The target is a DUF302 domain-containing protein from unclassified Thermoplasmatales.

Target sequence: MPDGLYYREFASPFEKVLEDVKSKLVDSGFTVFAVIDHRKAAASVGMDMFPATVIIFGNPAGGTNLMKESPTMAIDMPSRILVLGNGATKVFFNKMEYVKERHSPGEKSEIGSKFDLKVIGLLESLA

Starting nanobody, numbered sequentially along its chain: DVQLVESGGGLVQPGGSLRLSCAYSGSSSSVIEMDWYRQAPGKERELVAGIMRLRSIGADSTNYADSVKGRFTISRDSAKNTVYLQMNSLKPEDTAVYYCNAYVYRRGEVYEYWGQGTQVTVSS

Predicted complex (target, then binder):
């Protein structure tokens, strides 16, 4: 398991998990900025791929404060969740404290830690 | 209506061991992390160890303060909402009130709860 990833496996089909994650993010007050469908992109060039969708999301107020602390963090923001259908459906979350460590080694961020707790909590709350 | 109940504190000689317990009770909720903090007289409260409850197989995530790494172990009872802090090789510097803390995700928000604390005294 790569460093800095939250991970959870689901019994539900890929499409249900994807929709549940998107809905829960919006219901929890996050903005979904983009949804990147890698399978669809592969199909556009004639290639097969397992379902893999990245949800790009965040909270602009919190994100702005993190970028003011460490401006290079903008290259790794907003936050990302991966829903993966290679076998059982899996959800990965790229933890903000890990991203922060890349840009400001040894510095903890209360904003990043609280963000991670909220995202992990909502992902753990899914059926 | 959420309660955290610490137990297991006491008096112990340097080099000794204690095991602290923290039980989460209250209404049905989703606990995402439980931590142990400590506060010595005249000092600020500091994180000792934390454990994050994850549904992923084998994926409890733990962290430790540098001062306790290798001596303390945080663990979780998979059948209960209970965490333990096994404290080995205790030193006088470990003397403090130890607090259990929980982060609970509920209705789109994270709530923080604290126990009342349990005294640990390491003295020859």
């Amino acid at each position: 398991m790569p460093d800095g990833l939250y991970y959870r496996e689901f019994a539900s089909p890929f499409e249900k998990v994807l929709e549940d994650v998107k809905s829960k993010l919006v219901d929890s007050g996050f903005t979904v900025f983009a949804v990147i469908d890698h399978r669809k992109a592969a199909a556009s060039v004639g290639m097969d791929m397992f379902p893999a969708t990245v949800i790009i999301f965040g909270n602009p107020a919190g994100g702005t404060n993190l970028m003011k602390e460490s401006p290079t963090m903008a290259i790794d923001m907003p936050s990302r969740i991966l829903v993966l259908g290679n076998g059982a459906t899996k959800v990965f979350f790229n933890k903000m404290e890990y991203v922060k460590e890349r840009h400001s080694p040894g510095e903890k961020s209360e904003i990043g830690s609280k963000f991670d707790l909220k995202v992990i909590g909502l992902l753990e709350s899914l059926a | 209506d959420v309660q955290l109940v610490e137990s297991g504190g006491g008096l112990v000689q340097p080099g000794g061991s204690l095991r602290l317990s923290c039980a989460y009770s209250g209404s049905s909720s989703s606990v995402i992390e439980m931590d142990w903090y400590r506060q010595a007289p005249g000092k600020e409260r500091e994180l000792v160890a934390g454990i994050m409850r994850l549904r992923s197989i084998g994926a409890d995530s733990t962290n430790y303060a540098d001062s306790v790494k290798g001596r303390f172990t945080i663990s979780r009872d998979s059948a209960k909402n209970t965490v333990y802090l096994q404290m080995n090789s205790l030193k006088p510097e470990d003397t403090a009130v130890y607090y259990c803390n929980a982060y609970v995700y509920r209705r789109g928000e994270v709530y923080e709860y604290w126990g009342q604390g349990t005294q640990v005294t390491v003295s020859s």

Every structure and binding outcome here comes from a structure prediction model, and none is measured in an assay.

## Candidate 1

I32L + V110L is predicted to be helpful. The starting nanobody has no reliable placement on the target, but now its Leu32 in CDR1 and Leu110 in CDR3 both rest on the target's helical Leu117, with Leu32 also covering target Gly121. The leucines plausibly form a hydrophobic anchor together. Both are kept.

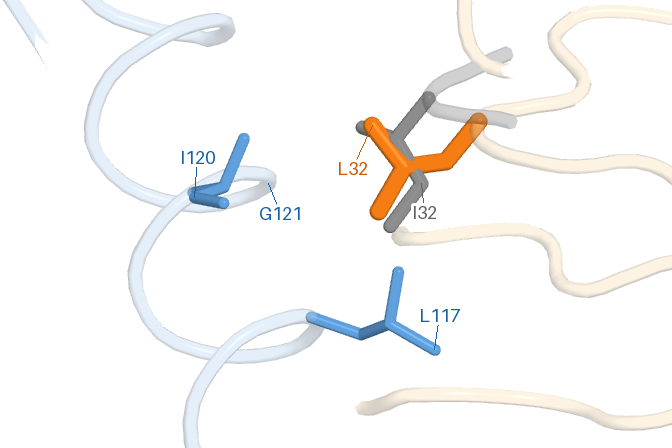
I32L beside target Leu117, Ile120 and Gly121, with the old side chain gray, the new one orange and target residues blue. Throughout, dashed lines are the polar contacts of just the one model drawn; the text follows the consensus of the predictions, so the two can differ.

## Candidate 2

The CDR3 pair Y105F + G108N is also predicted to help. Binder Phe105 gives up tyrosine's hydrogen bond to target Ser28 but still lies against target Gly121, Leu122 and Ser125. Where glycine made only glancing contact, binder Asn108 hydrogen-bonds to target Lys24 and meets target Asp27 and Ser28. Binder Glu109 gains a salt bridge to target Lys118. These polar contacts may outweigh the lost bond, and both substitutions carry forward.

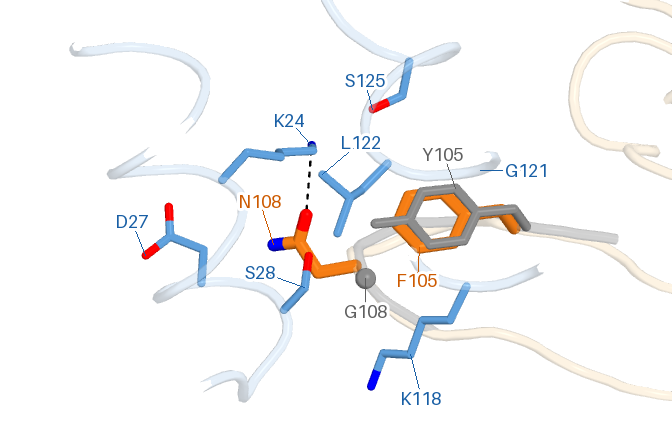
Y105F + G108N with target Lys24, Asp27, Ser28, Lys118, Gly121, Leu122 and Ser125.

## Candidate 3

R55L + L110P is predicted to be very harmful, and is dropped. The binder can no longer be placed reliably. Its CDR2 Arg55 had hydrogen-bonded to target Glu124 and Leu126, while its Leu110 lay against target Lys114, Leu117 and Lys118. Leucine's side chain cannot hydrogen-bond and proline may distort CDR3, so either could be responsible.

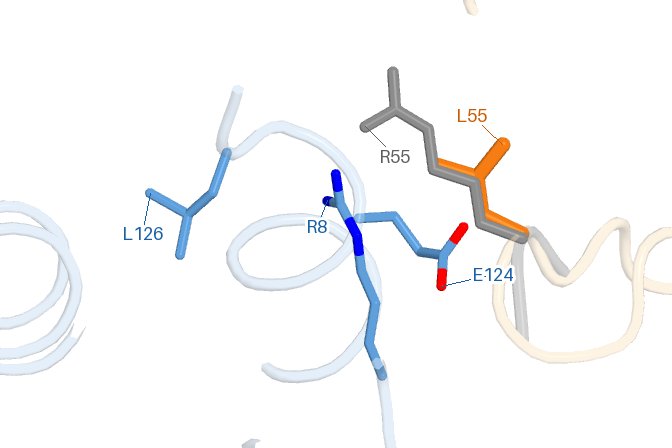
R55L with target Arg8, Glu124 and Leu126.

## Candidate 4

For Y103L + E112D, both in CDR3, the predicted effect is very harmful. Binder Tyr103 had contacted target Lys114 and Leu117, and binder Glu112 had formed a salt bridge with that lysine. Now no dependable binding mode emerges, perhaps because the shorter side chains together support the loop less well. Neither is kept.

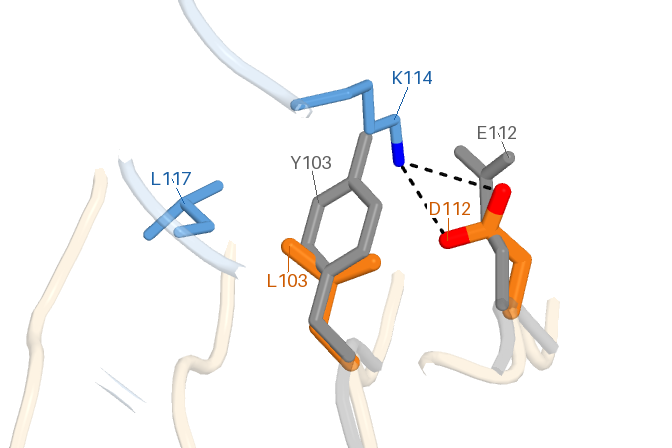
Y103L + E112D with target Lys114 and Leu117.

## Candidate 5

R53H + N108G is predicted to be harmful, so candidate 2 remains the best design so far. Binder Arg53 in CDR2 only grazed target Glu124, and histidine makes no lasting contact. Binder Gly108 loses the hydrogen bond to target Lys24 and the contact with target Asp27, which seems the likelier cost.

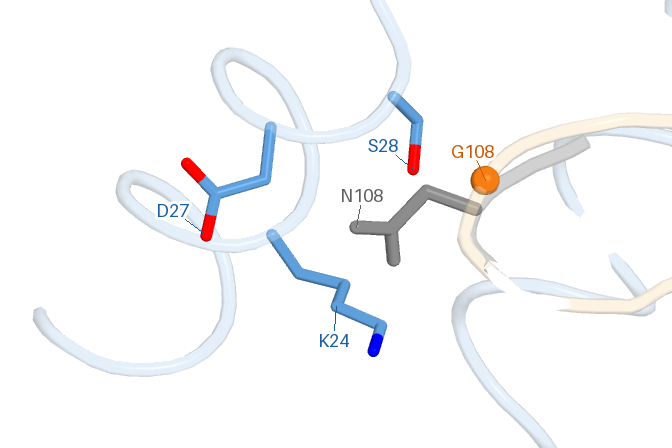
N108G with target Lys24, Asp27 and Ser28.

## Candidate 6

Together, E33K + R55K + E112Q are predicted to be helpful. Binder position 33 in CDR1 stays against target Leu117. Binder Lys55 hydrogen-bonds to the target backbone at Glu124 instead of Leu126, and stops pressing on the like-charged target Arg8, though it remains close. Binder Gln112 replaces the salt bridge to target Lys114 with a hydrogen bond. The contacts do not clearly explain the gain. All three carry forward.

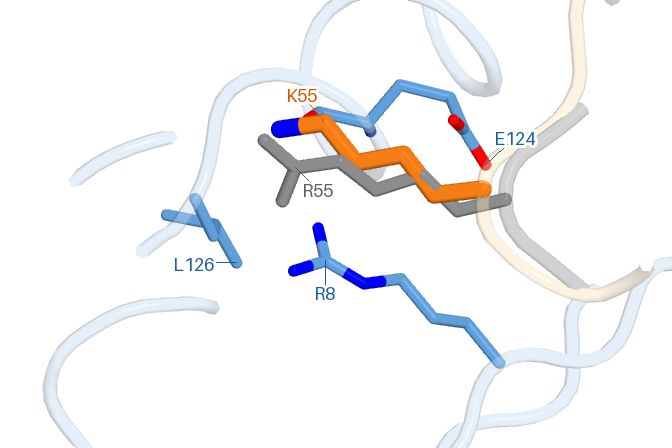
R55K with target Arg8, Glu124 and Leu126.

## Candidate 7

L32K + Y103F is predicted to be severely harmful, and is set aside. Both original binder residues touched target Leu117, and the candidate has no reliable placement. Lysine probably suits the nonpolar patch at target Leu117 and Gly121 poorly, although losing the tyrosine hydroxyl may also matter.

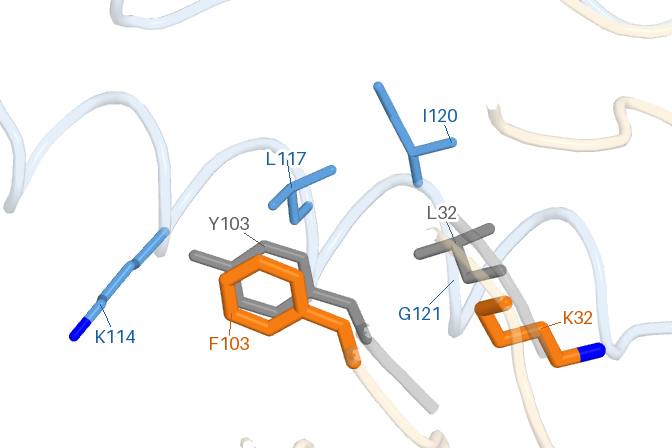
L32K + Y103F with target Lys114, Leu117, Ile120 and Gly121.

## Candidate 8

M52L + Q112E comes out as harmless in the prediction, with no real gain. In CDR2, binder Leu52 only brushes target Leu117, where methionine sat against it. Binder Glu112 restores the salt bridge to target Lys114 but lies near target Glu110, so attraction and repulsion may cancel. Candidate 6 remains the best design so far.

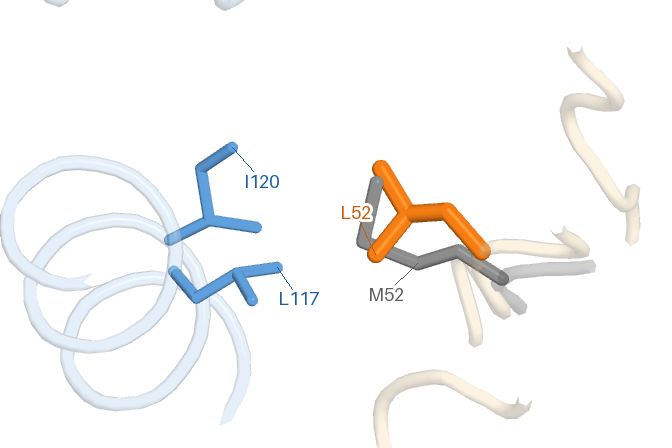
M52L with target Leu117 and Ile120.

## Candidate 9

The combination K55R + F105W + N108G is predicted to be very harmful. Binder Arg55 loses lysine's bond to the backbone of target Glu124, the bulkier binder Trp105 touches target Lys118 instead of Ser125, and binder Gly108 again gives up target Lys24. The damage cannot be assigned to one substitution, and none is kept.

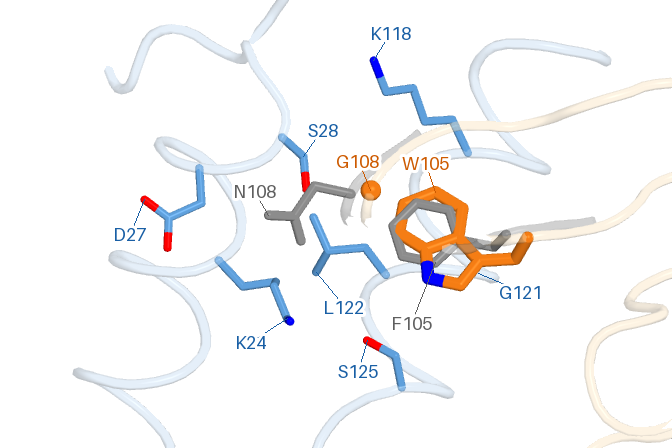
F105W + N108G with target Lys24, Asp27, Ser28, Lys118, Gly121, Leu122 and Ser125.

## Candidate 10

L32I + S56N is predicted to be neutral, and is not adopted. Binder Ile32 keeps target Gly121 but loses target Leu117. In CDR2, binder Asn56 lies against target Tyr7 and Arg8 without serine's hydrogen bond to the Tyr7 backbone. New contacts from binder Phe105 to target Lys24 and Lys118 may compensate.

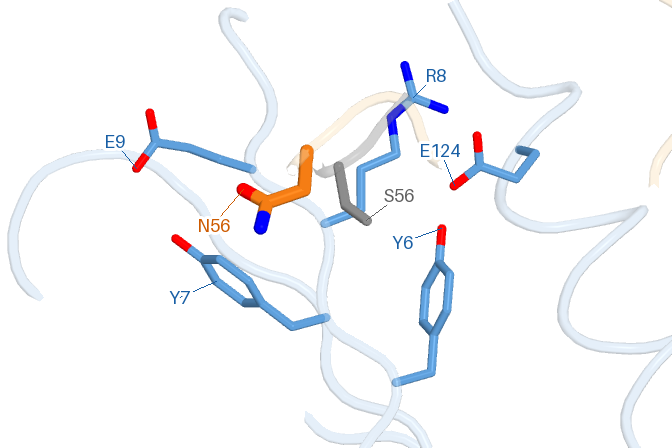
S56N with target Tyr6, Tyr7, Arg8, Glu9 and Glu124.

## Candidate 11

R53K + Y103S is predicted to be harmless, leaving the best design so far unchanged. Binder Lys53 skims target Glu124 as arginine did, while binder Ser103 retains little of tyrosine's contact with target Leu117. The aromatic ring therefore seems dispensable, at least in this pairing.

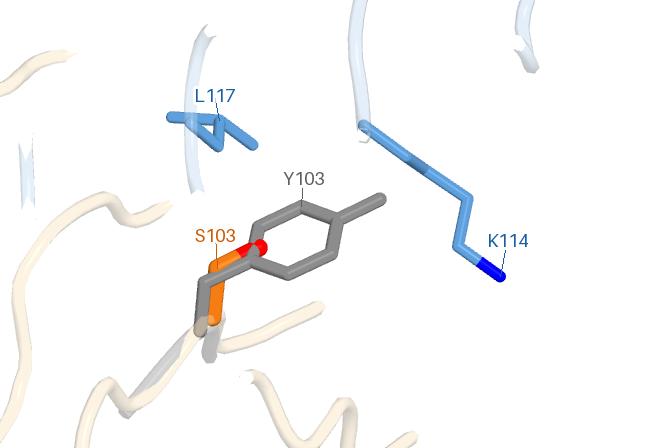
Y103S with target Lys114 and Leu117.

## Candidate 12

In CDR2, L54M + S56T is predicted to be harmful. Binder position 54 moves from target Glu124 to target Tyr6. Binder Thr56 hydrogen-bonds to the target strand's backbone at Tyr7, Arg8 and Glu9, where serine bonded only to Tyr7. These added bonds leave the decline unexplained. Both substitutions are dropped.

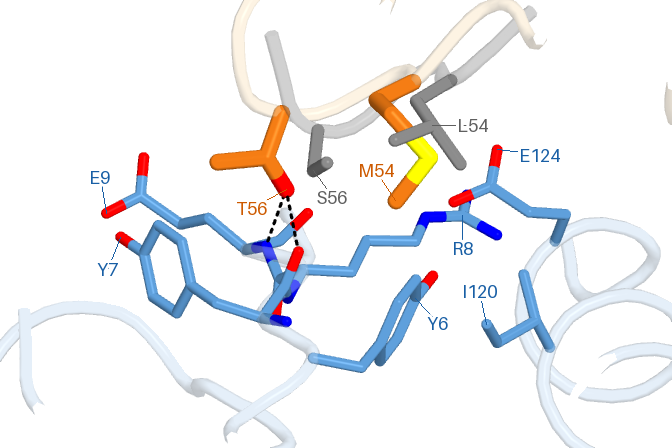
L54M + S56T with target Tyr6, Tyr7, Arg8, Glu9, Ile120 and Glu124.

## Candidate 13

The predicted effect of K33E + S56K + Y103G is very harmful, and none is kept. Binder Lys33 and Tyr103 had touched target Leu117, and binder Ser56 had sat against target Arg8. Now the complex has no trustworthy arrangement. The new lysine may be repelled by that arginine, and glycine may loosen CDR3.

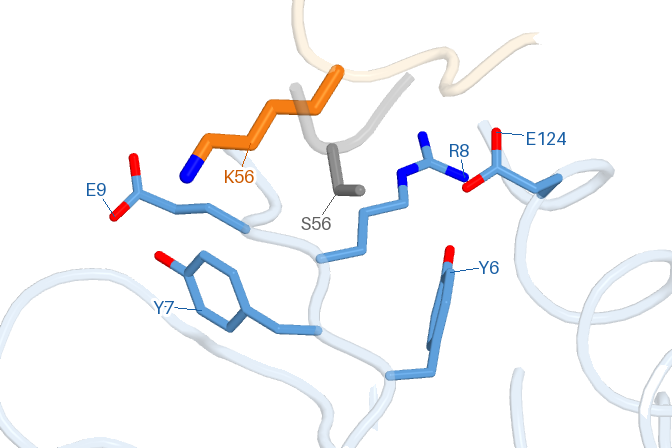
S56K, laid onto the earlier design's pose, with target Tyr6, Tyr7, Arg8, Glu9 and Glu124.

## Candidate 14

M52L + I57Q is predicted to be helpful and becomes the best design so far. Binder Gln57 in CDR2 hydrogen-bonds to the backbone of target Tyr7, whereas isoleucine had no stable contact. Binder Leu52 again eases away from target Leu117. Binder Leu54 shifts to target Tyr6, and target Glu124 gains a bond with binder Ser56 while losing some contact with binder Lys55. Since M52L was part of a neutral pair earlier, glutamine's bond is a plausible reason, though it is never tested alone.

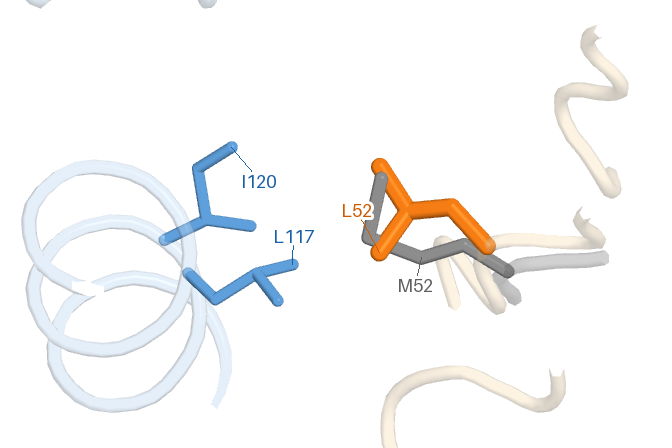
M52L with target Leu117 and Ile120.

## Candidate 15

L52V + F105L is predicted to do harm, and is discarded. Binder Val52 regains closer contact with target Leu117, but binder Leu105 no longer reaches target Ser125. Binder Asn108 also loses target Asp27, and binder Leu110 loses target Lys118. Phenylalanine may fill this helical surface better than leucine.

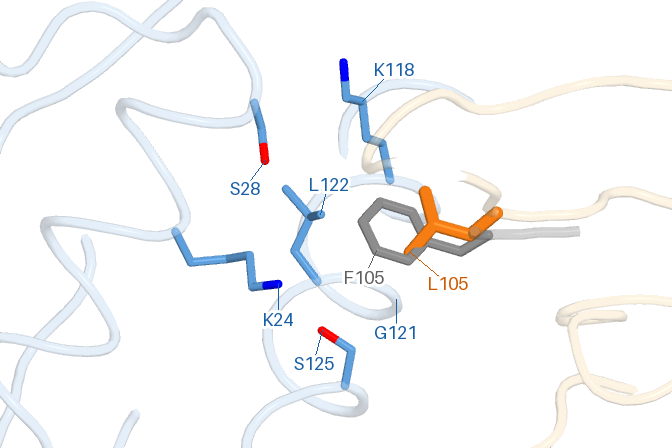
F105L with target Lys24, Ser28, Lys118, Gly121, Leu122 and Ser125.

## Candidate 16

L54V + S56R + Y103F is predicted to be strongly harmful. Binder Val54 scarcely reaches target Tyr6, and binder Phe103 loses target Lys114. Binder Arg56 forfeits serine's hydrogen bonds to target Glu124 and sits against target Arg8, probably a poor place for a positive charge. None carries forward.

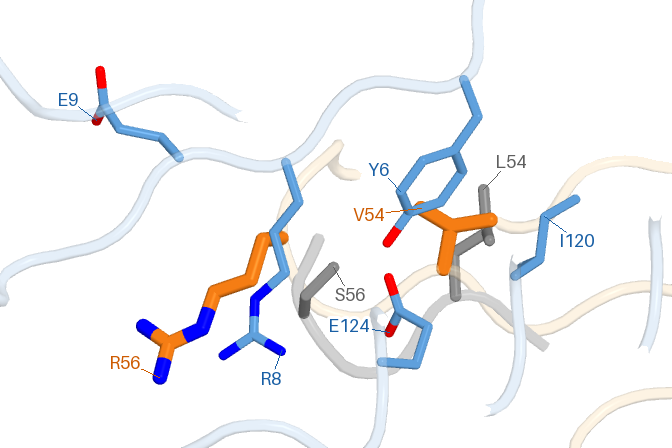
L54V + S56R with target Tyr6, Arg8, Glu9, Ile120 and Glu124.

## Candidate 17

For S56Q + Y103R, the predicted effect is harmful, so neither is kept. Binder Gln56 bonds to the backbone of target Glu9 instead of to target Glu124, and binder Gln57 loses its bond to target Tyr7. Binder Arg103 keeps target Leu117, but binder positions 103, 110 and 112 all lose contacts with target Lys114, possibly because the arginine repels it.

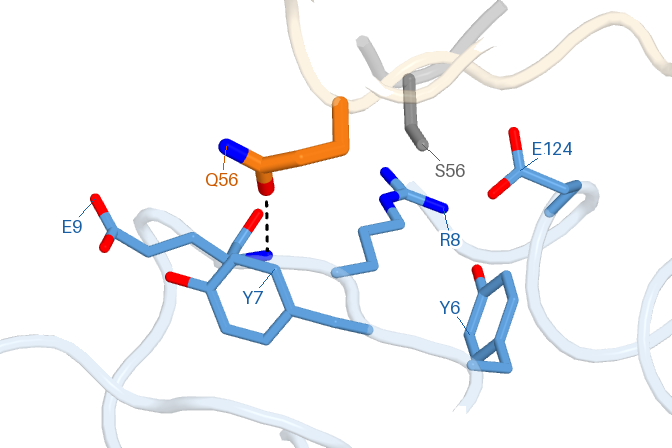
S56Q with target Tyr6, Tyr7, Arg8, Glu9 and Glu124.

## Best design

Candidate 14 is the best overall. It carries I32L + E33K + M52L + R55K + I57Q + Y105F + G108N + V110L + E112Q and is predicted to be far better than the start, with a confidently modelled interface.

Final sequence: DVQLVESGGGLVQPGGSLRLSCAYSGSSSSVLKMDWYRQAPGKERELVAGILRLKSQGADSTNYADSVKGRFTISRDSAKNTVYLQMNSLKPEDTAVYYCNAYVFRRNELYQYWGQGTQVTVSS

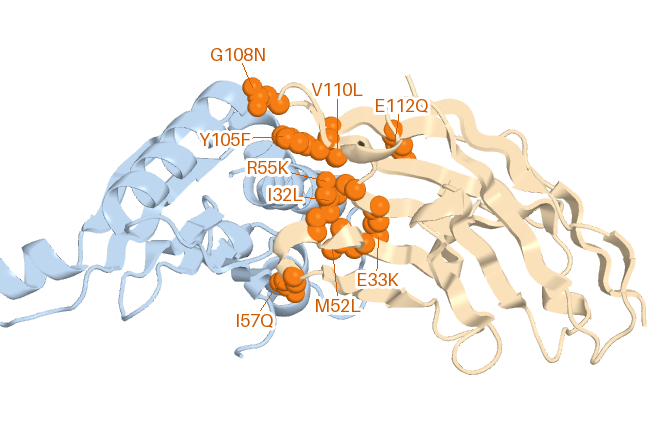
The final complex, with the target pale blue, the binder pale orange and side chains that differ from the start as orange spheres.

## What this target wants

The predictions favor nonpolar cover for the target helix around Leu117, Gly121 and Leu122, supplied by binder Leu32, Leu110 and Phe105 and flanked by binder Lys33 and Tyr103. Around it they favor polar partners for the target's lysines: binder Asn108 for Lys24, binder Glu109 for Lys118 and binder Gln112 for Lys114. In CDR2, they favor hydrophobic Leu54 on target Tyr6, small polar Ser56 and the Lys55 backbone bonding to target Glu124, and Gln57 bonding to the backbone of target Tyr7.

Disfavored binders carry a charge at 32, a long positive side chain at 56, tryptophan or leucine at 105, glycine at 108, or proline at 110. At binder position 103, serine is the only tried replacement for tyrosine that appears tolerated. Every candidate combines substitutions, so these preferences for single positions remain inferences.